Minibinder design against a Zn-dependent hydrolase from Actinomycetes

Target sequence: MKIIRYAHATVELEKEKTRLLFDPGEWGERPDLTEFDAVLITHDHFDHVDIDAVVAAQEAKPNLAVYGSPGLAAKIPGLVEVSEGDTFTVGPFSIRVVGSAQAQASIYDDVIPNVGYVVDETVLHPGDAYQPVANIPVLLLPMEGPWTKRAEQEEYLAEFKPQRLIGIHDILLNDFGRGFAKKNLEGFAARIGAQAIWLDFGEAYEL

Starting binder sequence: MNVEDLTDEQYDSYEDALSRLKSAIENRYDDEKLDALLDDIASEFDPEEKESLKEFFEGFYVSGFPEYEEILDRILDALS

Predicted complex (target, then binder):
Amino acid sequence: MKIIRYAHATVELEKEKTRLLFDPGEWGERPDLTEFDAVLITHDHFDHVDIDAVVAAQEAKPNLAVYGSPGLAAKIPGLVEVSEGDTFTVGPFSIRVVGSAQAQASIYDDVIPNVGYVVDETVLHPGDAYQPVANIPVLLLPMEGPWTKRAEQEEYLAEFKPQRLIGIHDILLNDFGRGFAKKNLEGFAARIGAQAIWLDFGEAYEL
Amino acid sequence: MNVEDLTDEQYDSYEDALSRLKSAIENRYDDEKLDALLDDIASEFDPEEKESLKEFFEGFYVSGFPEYEEILDRILDALS
């Protein structure tokens, strides 16, 4: 399985020529969505889904499969809404859906639906949440966001102990801030005996 | 700013304020909601602390971010 990182939370998984794209947000550069077999969306925030781009891709490639959290089908016609506990397949990929809500940044903000995707029991894309999946071979870990507090991330990682960490969700950081996030990722991994993997935009990790 | 000059106490002190500022960006707060947040943050820090938080924020985050430049600039201005 090949993991390719794009901007922010946008990640590609490729296996046996089947290509999945997660969270094609409005922020930063991303690949042409029509090059993929499926698009999978964790939640309805603009930094995780560019609604107009997904709809345009469906029009250009009518057989593009699109999955997303509850409520997204109202904005993206033909999207298959998925919820915690659902399982499905895309080509050789087996996908299990985890979680139901975005991590709360403020008790005064509405909590919106958020799902994580466990792919081949190997890679977890959590969206904007701490997903209760133990010993996952690869966790895509958000490094910057309103819910991302170091002590809470450390507590989560100590409990669930992913084997490898790939940093995501960093587009608001400049080069200096991204360097600091990389140091944090290395520290997180060292404390739990995991491997830290930092991919720049467009870089790939072969699993 | 040099991240290696931050104490653990300074880092922890700024992280909660940053959490709230990041929420304003990611949720596209309108002017009224952003003003209310900035007033709250301003009341929690003295002038020297606000200047230090501004330098920390500017040192880590992009400026001129295409779609949300106004919100980012307002955050940086309010911490002046």

All structures and binding effects described here are computed predictions, and none has been measured.

1. R28Q+K33R+F60L. Binder R28 forms a salt bridge with target E26 and rests on F46, K33 grazes target D109, and F60 lies against target F176, G177 and F180. After these substitutions, the binder is predicted to bind far more loosely than the starting design, which remains the baseline. No reliable pose emerges. Losing a charge pair and an aromatic ring together may be responsible.

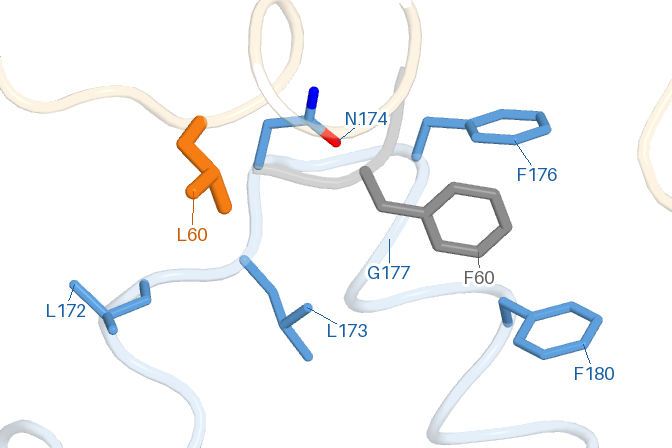
F60L near target F176, G177 and F180, with the variant laid onto the earlier pose (old side chain gray, new one orange, target residues blue). Here and below, any dashes link polar atoms that lie close in one sampled model; the text counts only contacts that most of the models share.

2. Y11V+R28V+E67V. Binder Y11 packs against target R150 and F180, R28 pairs with target E26, and E67 hydrogen-bonds to target W27 while sitting near the like charge of target E26. For this variant, predicted affinity declines sharply. Its placement is uncertain, but valine is probably too short to replace the tyrosine's packing, and it cannot form either polar interaction.

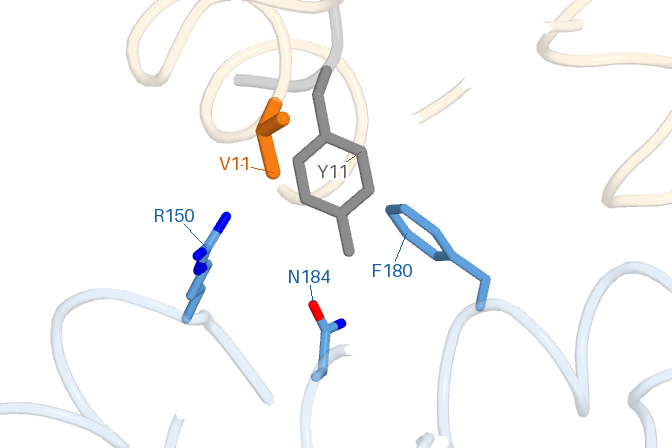
Y11V with target R150, F180 and N184.

3. K22P+V62M+Y68K. Binder K22 makes a salt bridge with target E144, V62 pairs its backbone with target L172, and Y68 touches target W27 and F46. In silico, affinity falls far below the baseline. The complex has no dependable pose. Proline removes the charge and may distort the first helix, while lysine is a poor substitute beside aromatic rings.

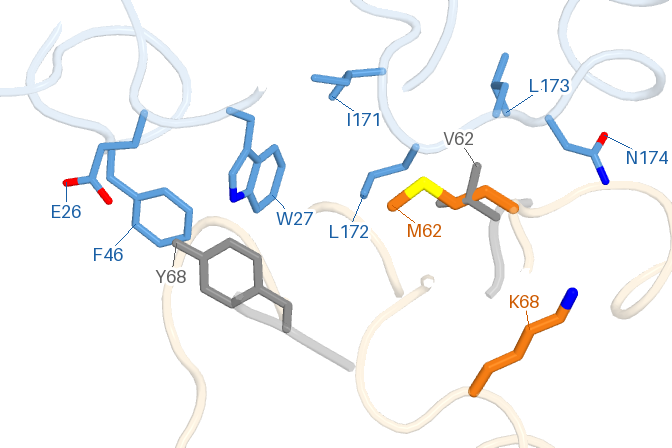
V62M and Y68K with target W27, F46 and L172.

4. S19G+E26L. Binder S19 hydrogen-bonds to the backbone of target P146. Binder E26 also touches P146, close to the acidic target residues D47, D128 and E144. With these substitutions, the binder is predicted to bind much more tightly, and the variant becomes the baseline. L26 nestles against target W27, D47, P146 and L172, while G19 only skims the surface. Binder K22 gains contacts with target G145 and L172. Replacing a repelled carboxylate with hydrophobic packing is a plausible cause, although glycine may also help by allowing a closer approach.

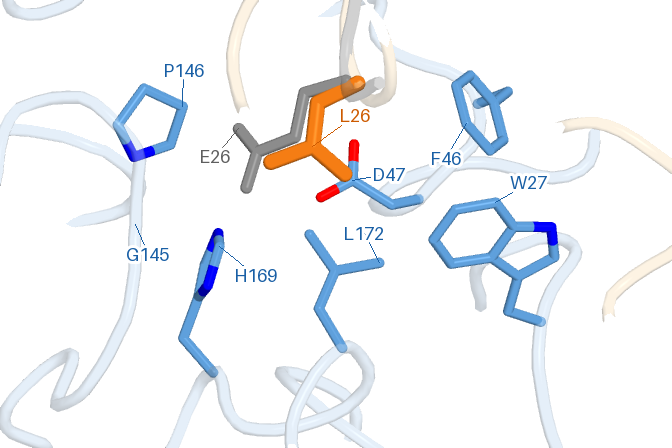
E26L with target W27, D47, P146 and L172.

5. V3A+L37Y+F65Y. Binder V3, L37 and F65 touch target F180, Y108 and I171, respectively. The variant's computed affinity drops steeply. Y65 keeps I171 and adds target W27, but A3 and Y37 make no lasting target contact, and binder E15 loses target K149 and R150. The loss of two outlying hydrophobic contacts may outweigh the new one.

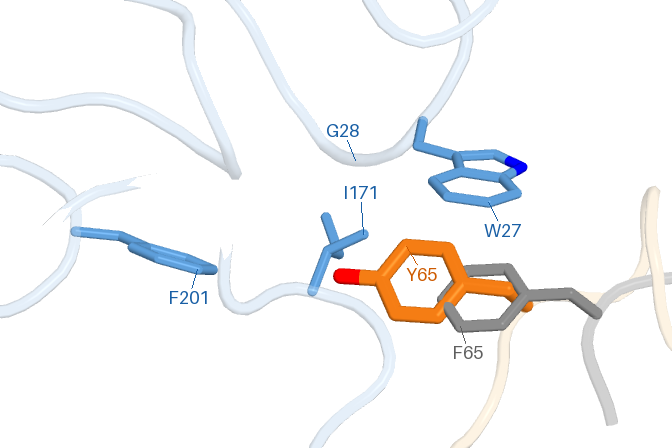
F65Y with target W27 and I171.

6. L26K+Y29Q. Binder L26 sits among target W27, D47, P146 and L172, while Y29 hydrogen-bonds to target S106 and D109 and leans on Y108. In silico, this variant is much weaker than the baseline. No trustworthy pose is found. Lysine might seem suited to the nearby acids, but burying its charge could be costly, and glutamine lacks the ring that met Y108.

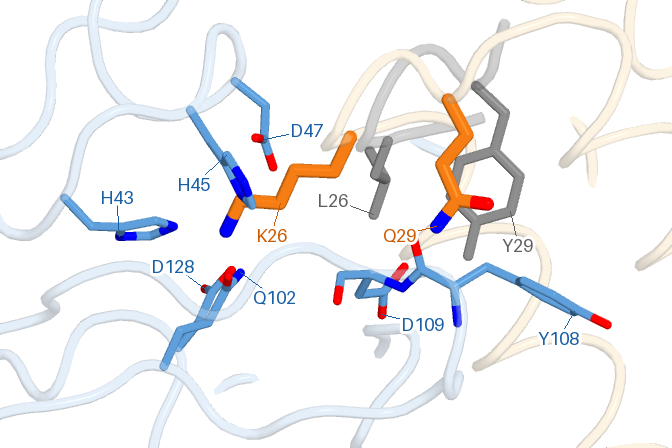
L26K and Y29Q, laid onto the earlier pose, with target H45, D47, Y108 and D109.

7. R28V+A36S. Binder R28 contacts target E26 and F46, and A36 packs against target Y108. After the pair of substitutions, binding is expected to be far looser. The binder's position is unresolved. This is another loss involving R28, suggesting that its length or charge matters, though a polar serine beside Y108 could also contribute.

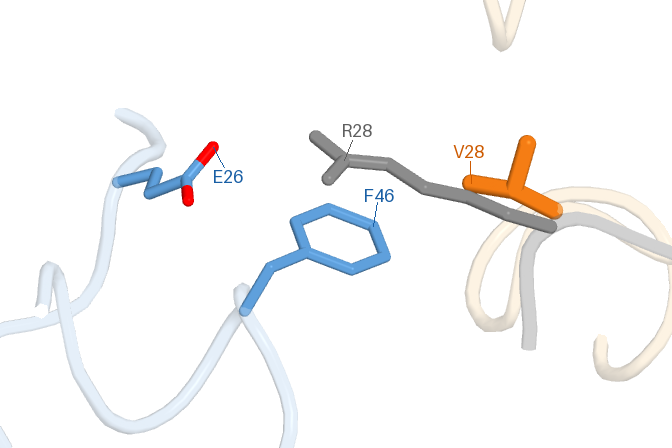
R28V, laid onto the earlier pose, with target E26 and F46.

8. D16T+Y68W. Binder D16 forms a salt bridge with target K149, and Y68 lies against target W27 and L172. For this variant, modelled affinity declines markedly. T16 hardly reaches K149, W68 retains only L172, and binder V3, R20 and K22 each lose a contact. The broken salt bridge and a shift caused by the larger ring are both possible reasons.

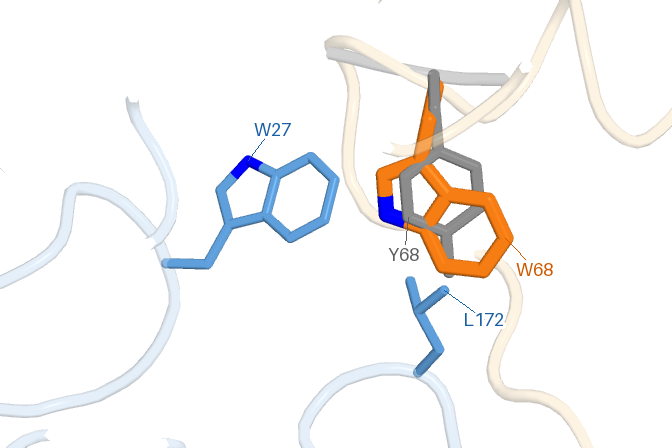
Y68W with target W27 and L172.

9. K22E+S23N+D40E. Binder K22 pairs with target E144 and touches G145, P146 and L172. S23 hydrogen-bonds to target D109, and D40 to target Y108. In silico, affinity ends up far below the baseline. N23 preserves the serine's contacts, but E22 puts a negative charge beside E144 and E40 comes away from Y108. Turning attraction into repulsion probably accounts for part of the loss.

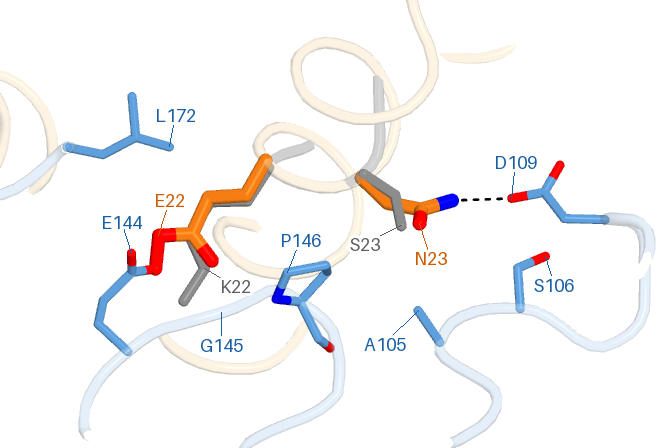
K22E and S23N with target D109, E144 and P146.

10. E15R+Y29F+Y61K. Binder E15 touches target K149 and the backbone of R150, and Y29 hydrogen-bonds to target S106 and D109. Y61 bonds to target E144 and packs against L172 and L173. So altered, the binder is predicted to bind much more loosely. No convincing pose results. Arginine would bring positive charge to a basic patch, and both tyrosine hydroxyls are gone, so several causes are possible.

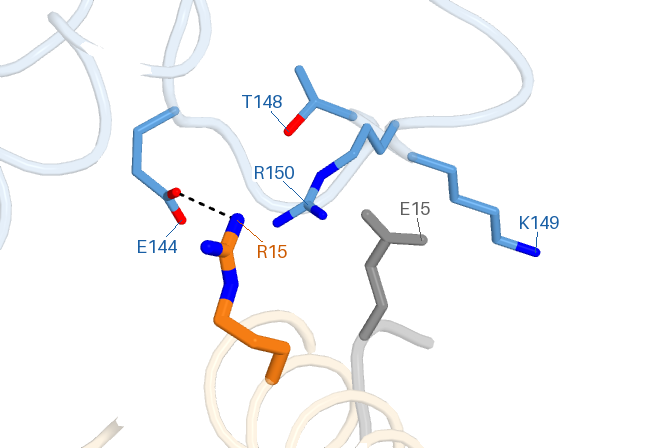
E15R with target K149 and R150.

11. L26E+Y68F. Binder L26 and Y68 both touch target W27 and L172, with L26 also reaching D47 and P146. Predicted affinity declines greatly. The pose is uncertain, but restoring glutamate presumably brings back the repulsion from target D47, D128 and E144. The effect of Y68F cannot be separated here.

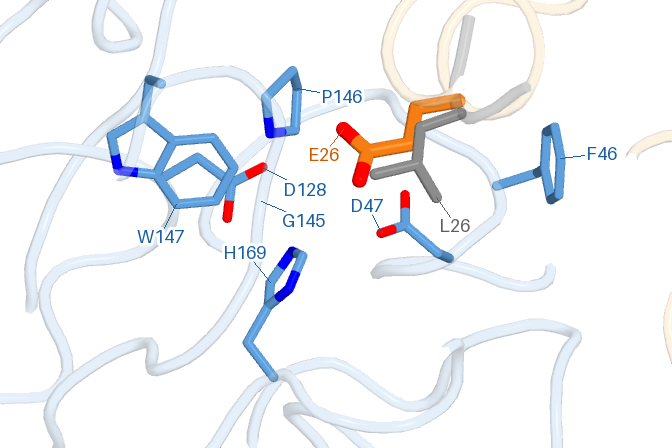
L26E with target D47, D128 and P146.

12. R20Y+L26M+Y61M. Binder R20 rests on target S106, L26 occupies the site by target W27 and P146, and Y61 spans target E144, L172 and L173. In silico, the variant falls short of the baseline by a large margin. It has no settled pose. Methionine is hydrophobic, but may fit less snugly at position 26, and it cannot supply the side-chain hydrogen bond at 61.

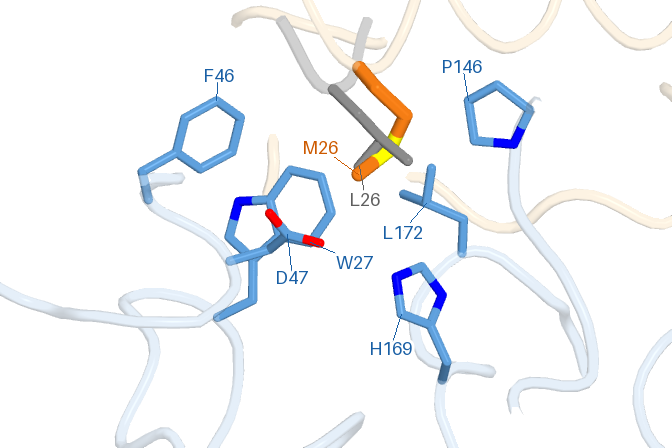
L26M with target W27, F46, P146 and L172.

13. G59T+V62T+Y68F. Binder G59 and V62 make backbone hydrogen bonds to target N174 and L172, respectively, and Y68 touches target W27 and L172. After these substitutions, the binder is predicted to bind more tightly, and this variant is the new baseline. Both threonines keep the backbone bonds, T59 adds packing on target F176, and F68 makes no persistent target contact. Binder L26 gains target H45 and F46, while E15 loses its contacts. The added packing may explain the gain, though no substitution is tested alone. Tolerance of Y68F here points to L26E as the main problem in variant 11.

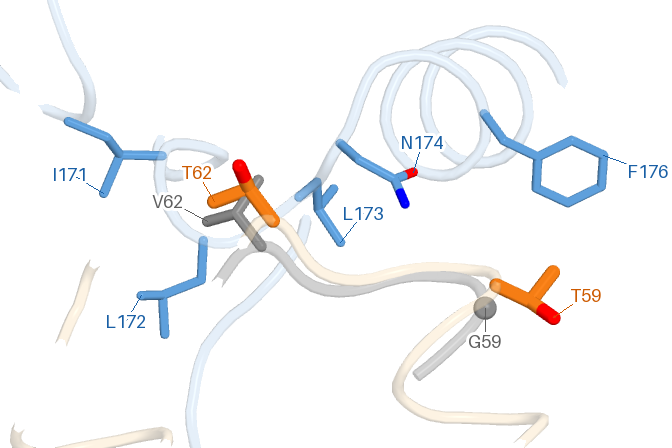
V62T and G59T with target L172, N174 and F176.

14. D8N+N27I+R28Y. Binder D8 forms a salt bridge with target R150, N27 hydrogen-bonds to target H45 and D109, and R28 lies on target F46. Computed affinity for the variant drops sharply. N8 only brushes R150, I27 touches target Y108 instead of its former partners, and Y28 has no stable contact. The new packing apparently cannot repay the lost polar interactions.

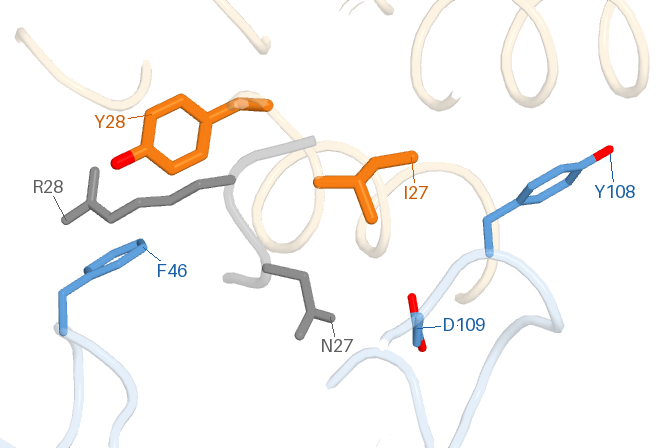
N27I and R28Y with target F46, Y108 and D109, with the old binder laid onto the new pose.

15. Y11I+D40E. Binder Y11 packs against target R150 and F180, and D40 both touches and hydrogen-bonds to target Y108. In silico, affinity is far lower than the baseline's. Neither new side chain holds a target contact, and binder L26 loses target W27. Isoleucine probably lacks the ring's reach, while glutamate again misses Y108, suggesting that the shorter acid fits better.

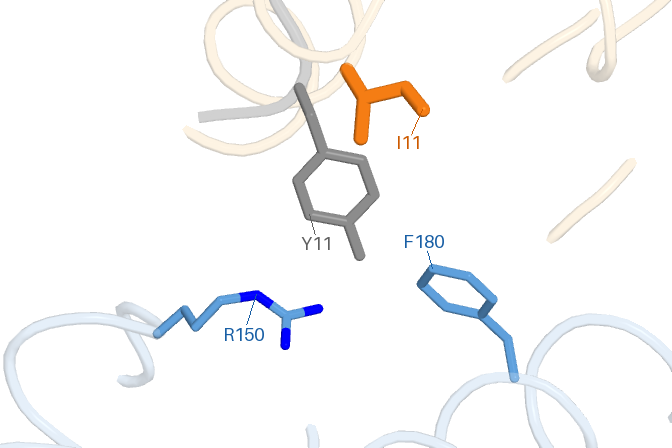
Y11I with target R150 and F180.

16. L37F+T62V+F65M. Binder L37 touches target Y108, T62 lies along target L172 and N174, and F65 covers target W27, I171 and L172. With these changes, modelled binding is much looser. F37 scarcely meets Y108, V62 loses its packing on N174, and M65 loses I171. The salt bridge from binder D12 to target R150 also disappears. Several small losses of fit may add up.

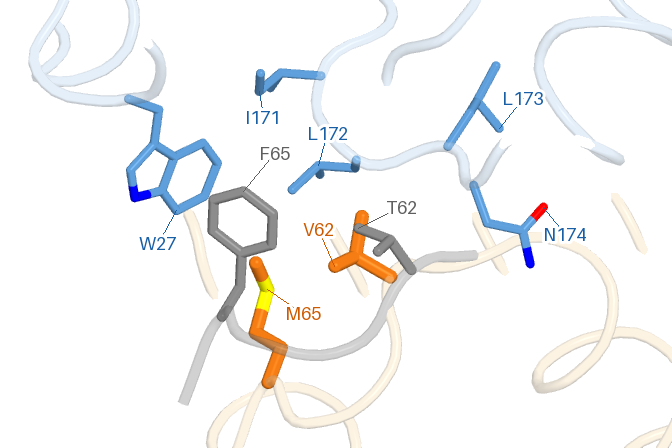
T62V and F65M with target W27, I171, L172 and N174.

17. D8E+F65V. Binder D8 pairs with target R150, and F65 contacts target W27, I171 and L172. For this variant, expected affinity declines steeply. E8 keeps the salt bridge, but V65 retains only W27, and binder L26 loses target H45 and F46. The smaller side chain at 65 is the likelier cause, since it leaves a hydrophobic patch uncovered.

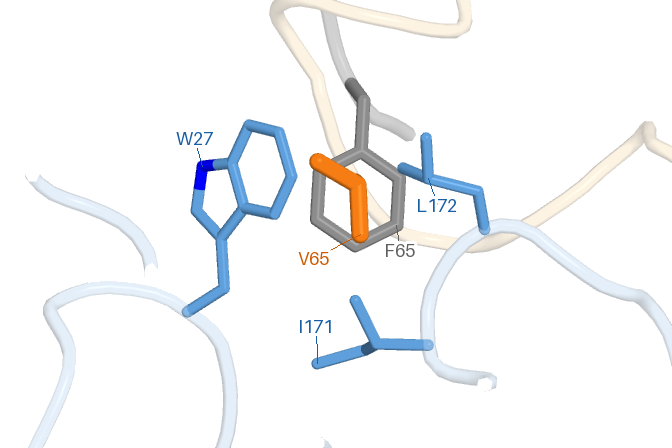
F65V with target W27, I171 and L172.

18. G19S+T59G+T62V. Binder G19 skims target A105 and P146, T59 touches target F176, and T62 packs on target L172 and N174. In silico, restoring the three starting residues leaves affinity far below the baseline. S19 regains its hydrogen bond to P146, but G59 loses F176, V62 loses its packing on L172, and binder D8, Y11 and D12 all lose target R150. At least one of the replaced residues seems to matter, even with L26 present.

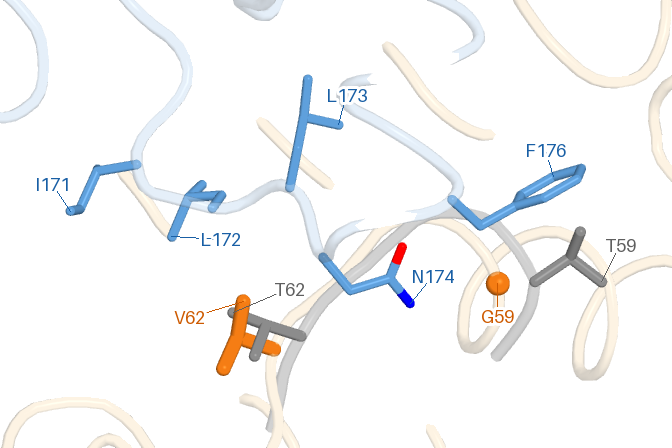
T62V and T59G with target L172, N174 and F176.

The best design overall is variant 13, which carries S19G+E26L+G59T+V62T+Y68F. It is predicted to bind far more tightly than the starting design, with a confidently modelled interface.

Final binder sequence: MNVEDLTDEQYDSYEDALGRLKSAILNRYDDEKLDALLDDIASEFDPEEKESLKEFFETFYTSGFPEFEEILDRILDALS

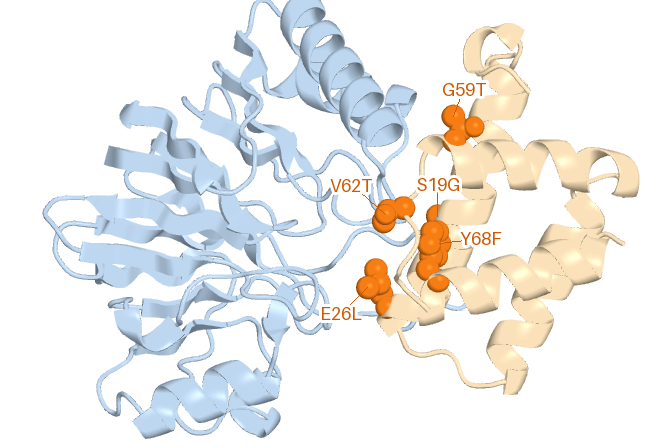
The final complex, with the target in pale blue, the binder in pale orange and the side chains that differ from the start as orange spheres.

The predictions favor a binder with leucine at position 26, packed among target W27, H45, F46, D47 and P146, and a positive K22 facing target E144. They also favor a segment at binder positions 59 to 62 that makes backbone hydrogen bonds to target L172 and N174, best modelled with threonine at both ends. Aromatic side chains cover the surrounding surface: binder Y11 and F60 on target F180, Y61 on L172 and L173, and F65 on W27, I171 and L172.

Around this core, the favored design sets acidic binder residues 8, 12 and 16 against target R150 and K149. Binder S23, N27 and Y29 hydrogen-bond to target D109, R28 lies on target F46, and A36, L37 and D40 surround target Y108. Glycine suits position 19, and position 68 needs no steady target contact.

The predictions argue against charge at binder position 26, an acid at 22, smaller side chains in place of the contacting aromatics, replacement of R28, and longer or bulkier residues at 37 and 40. Because every variant combines substitutions, each preference at a single position remains an inference.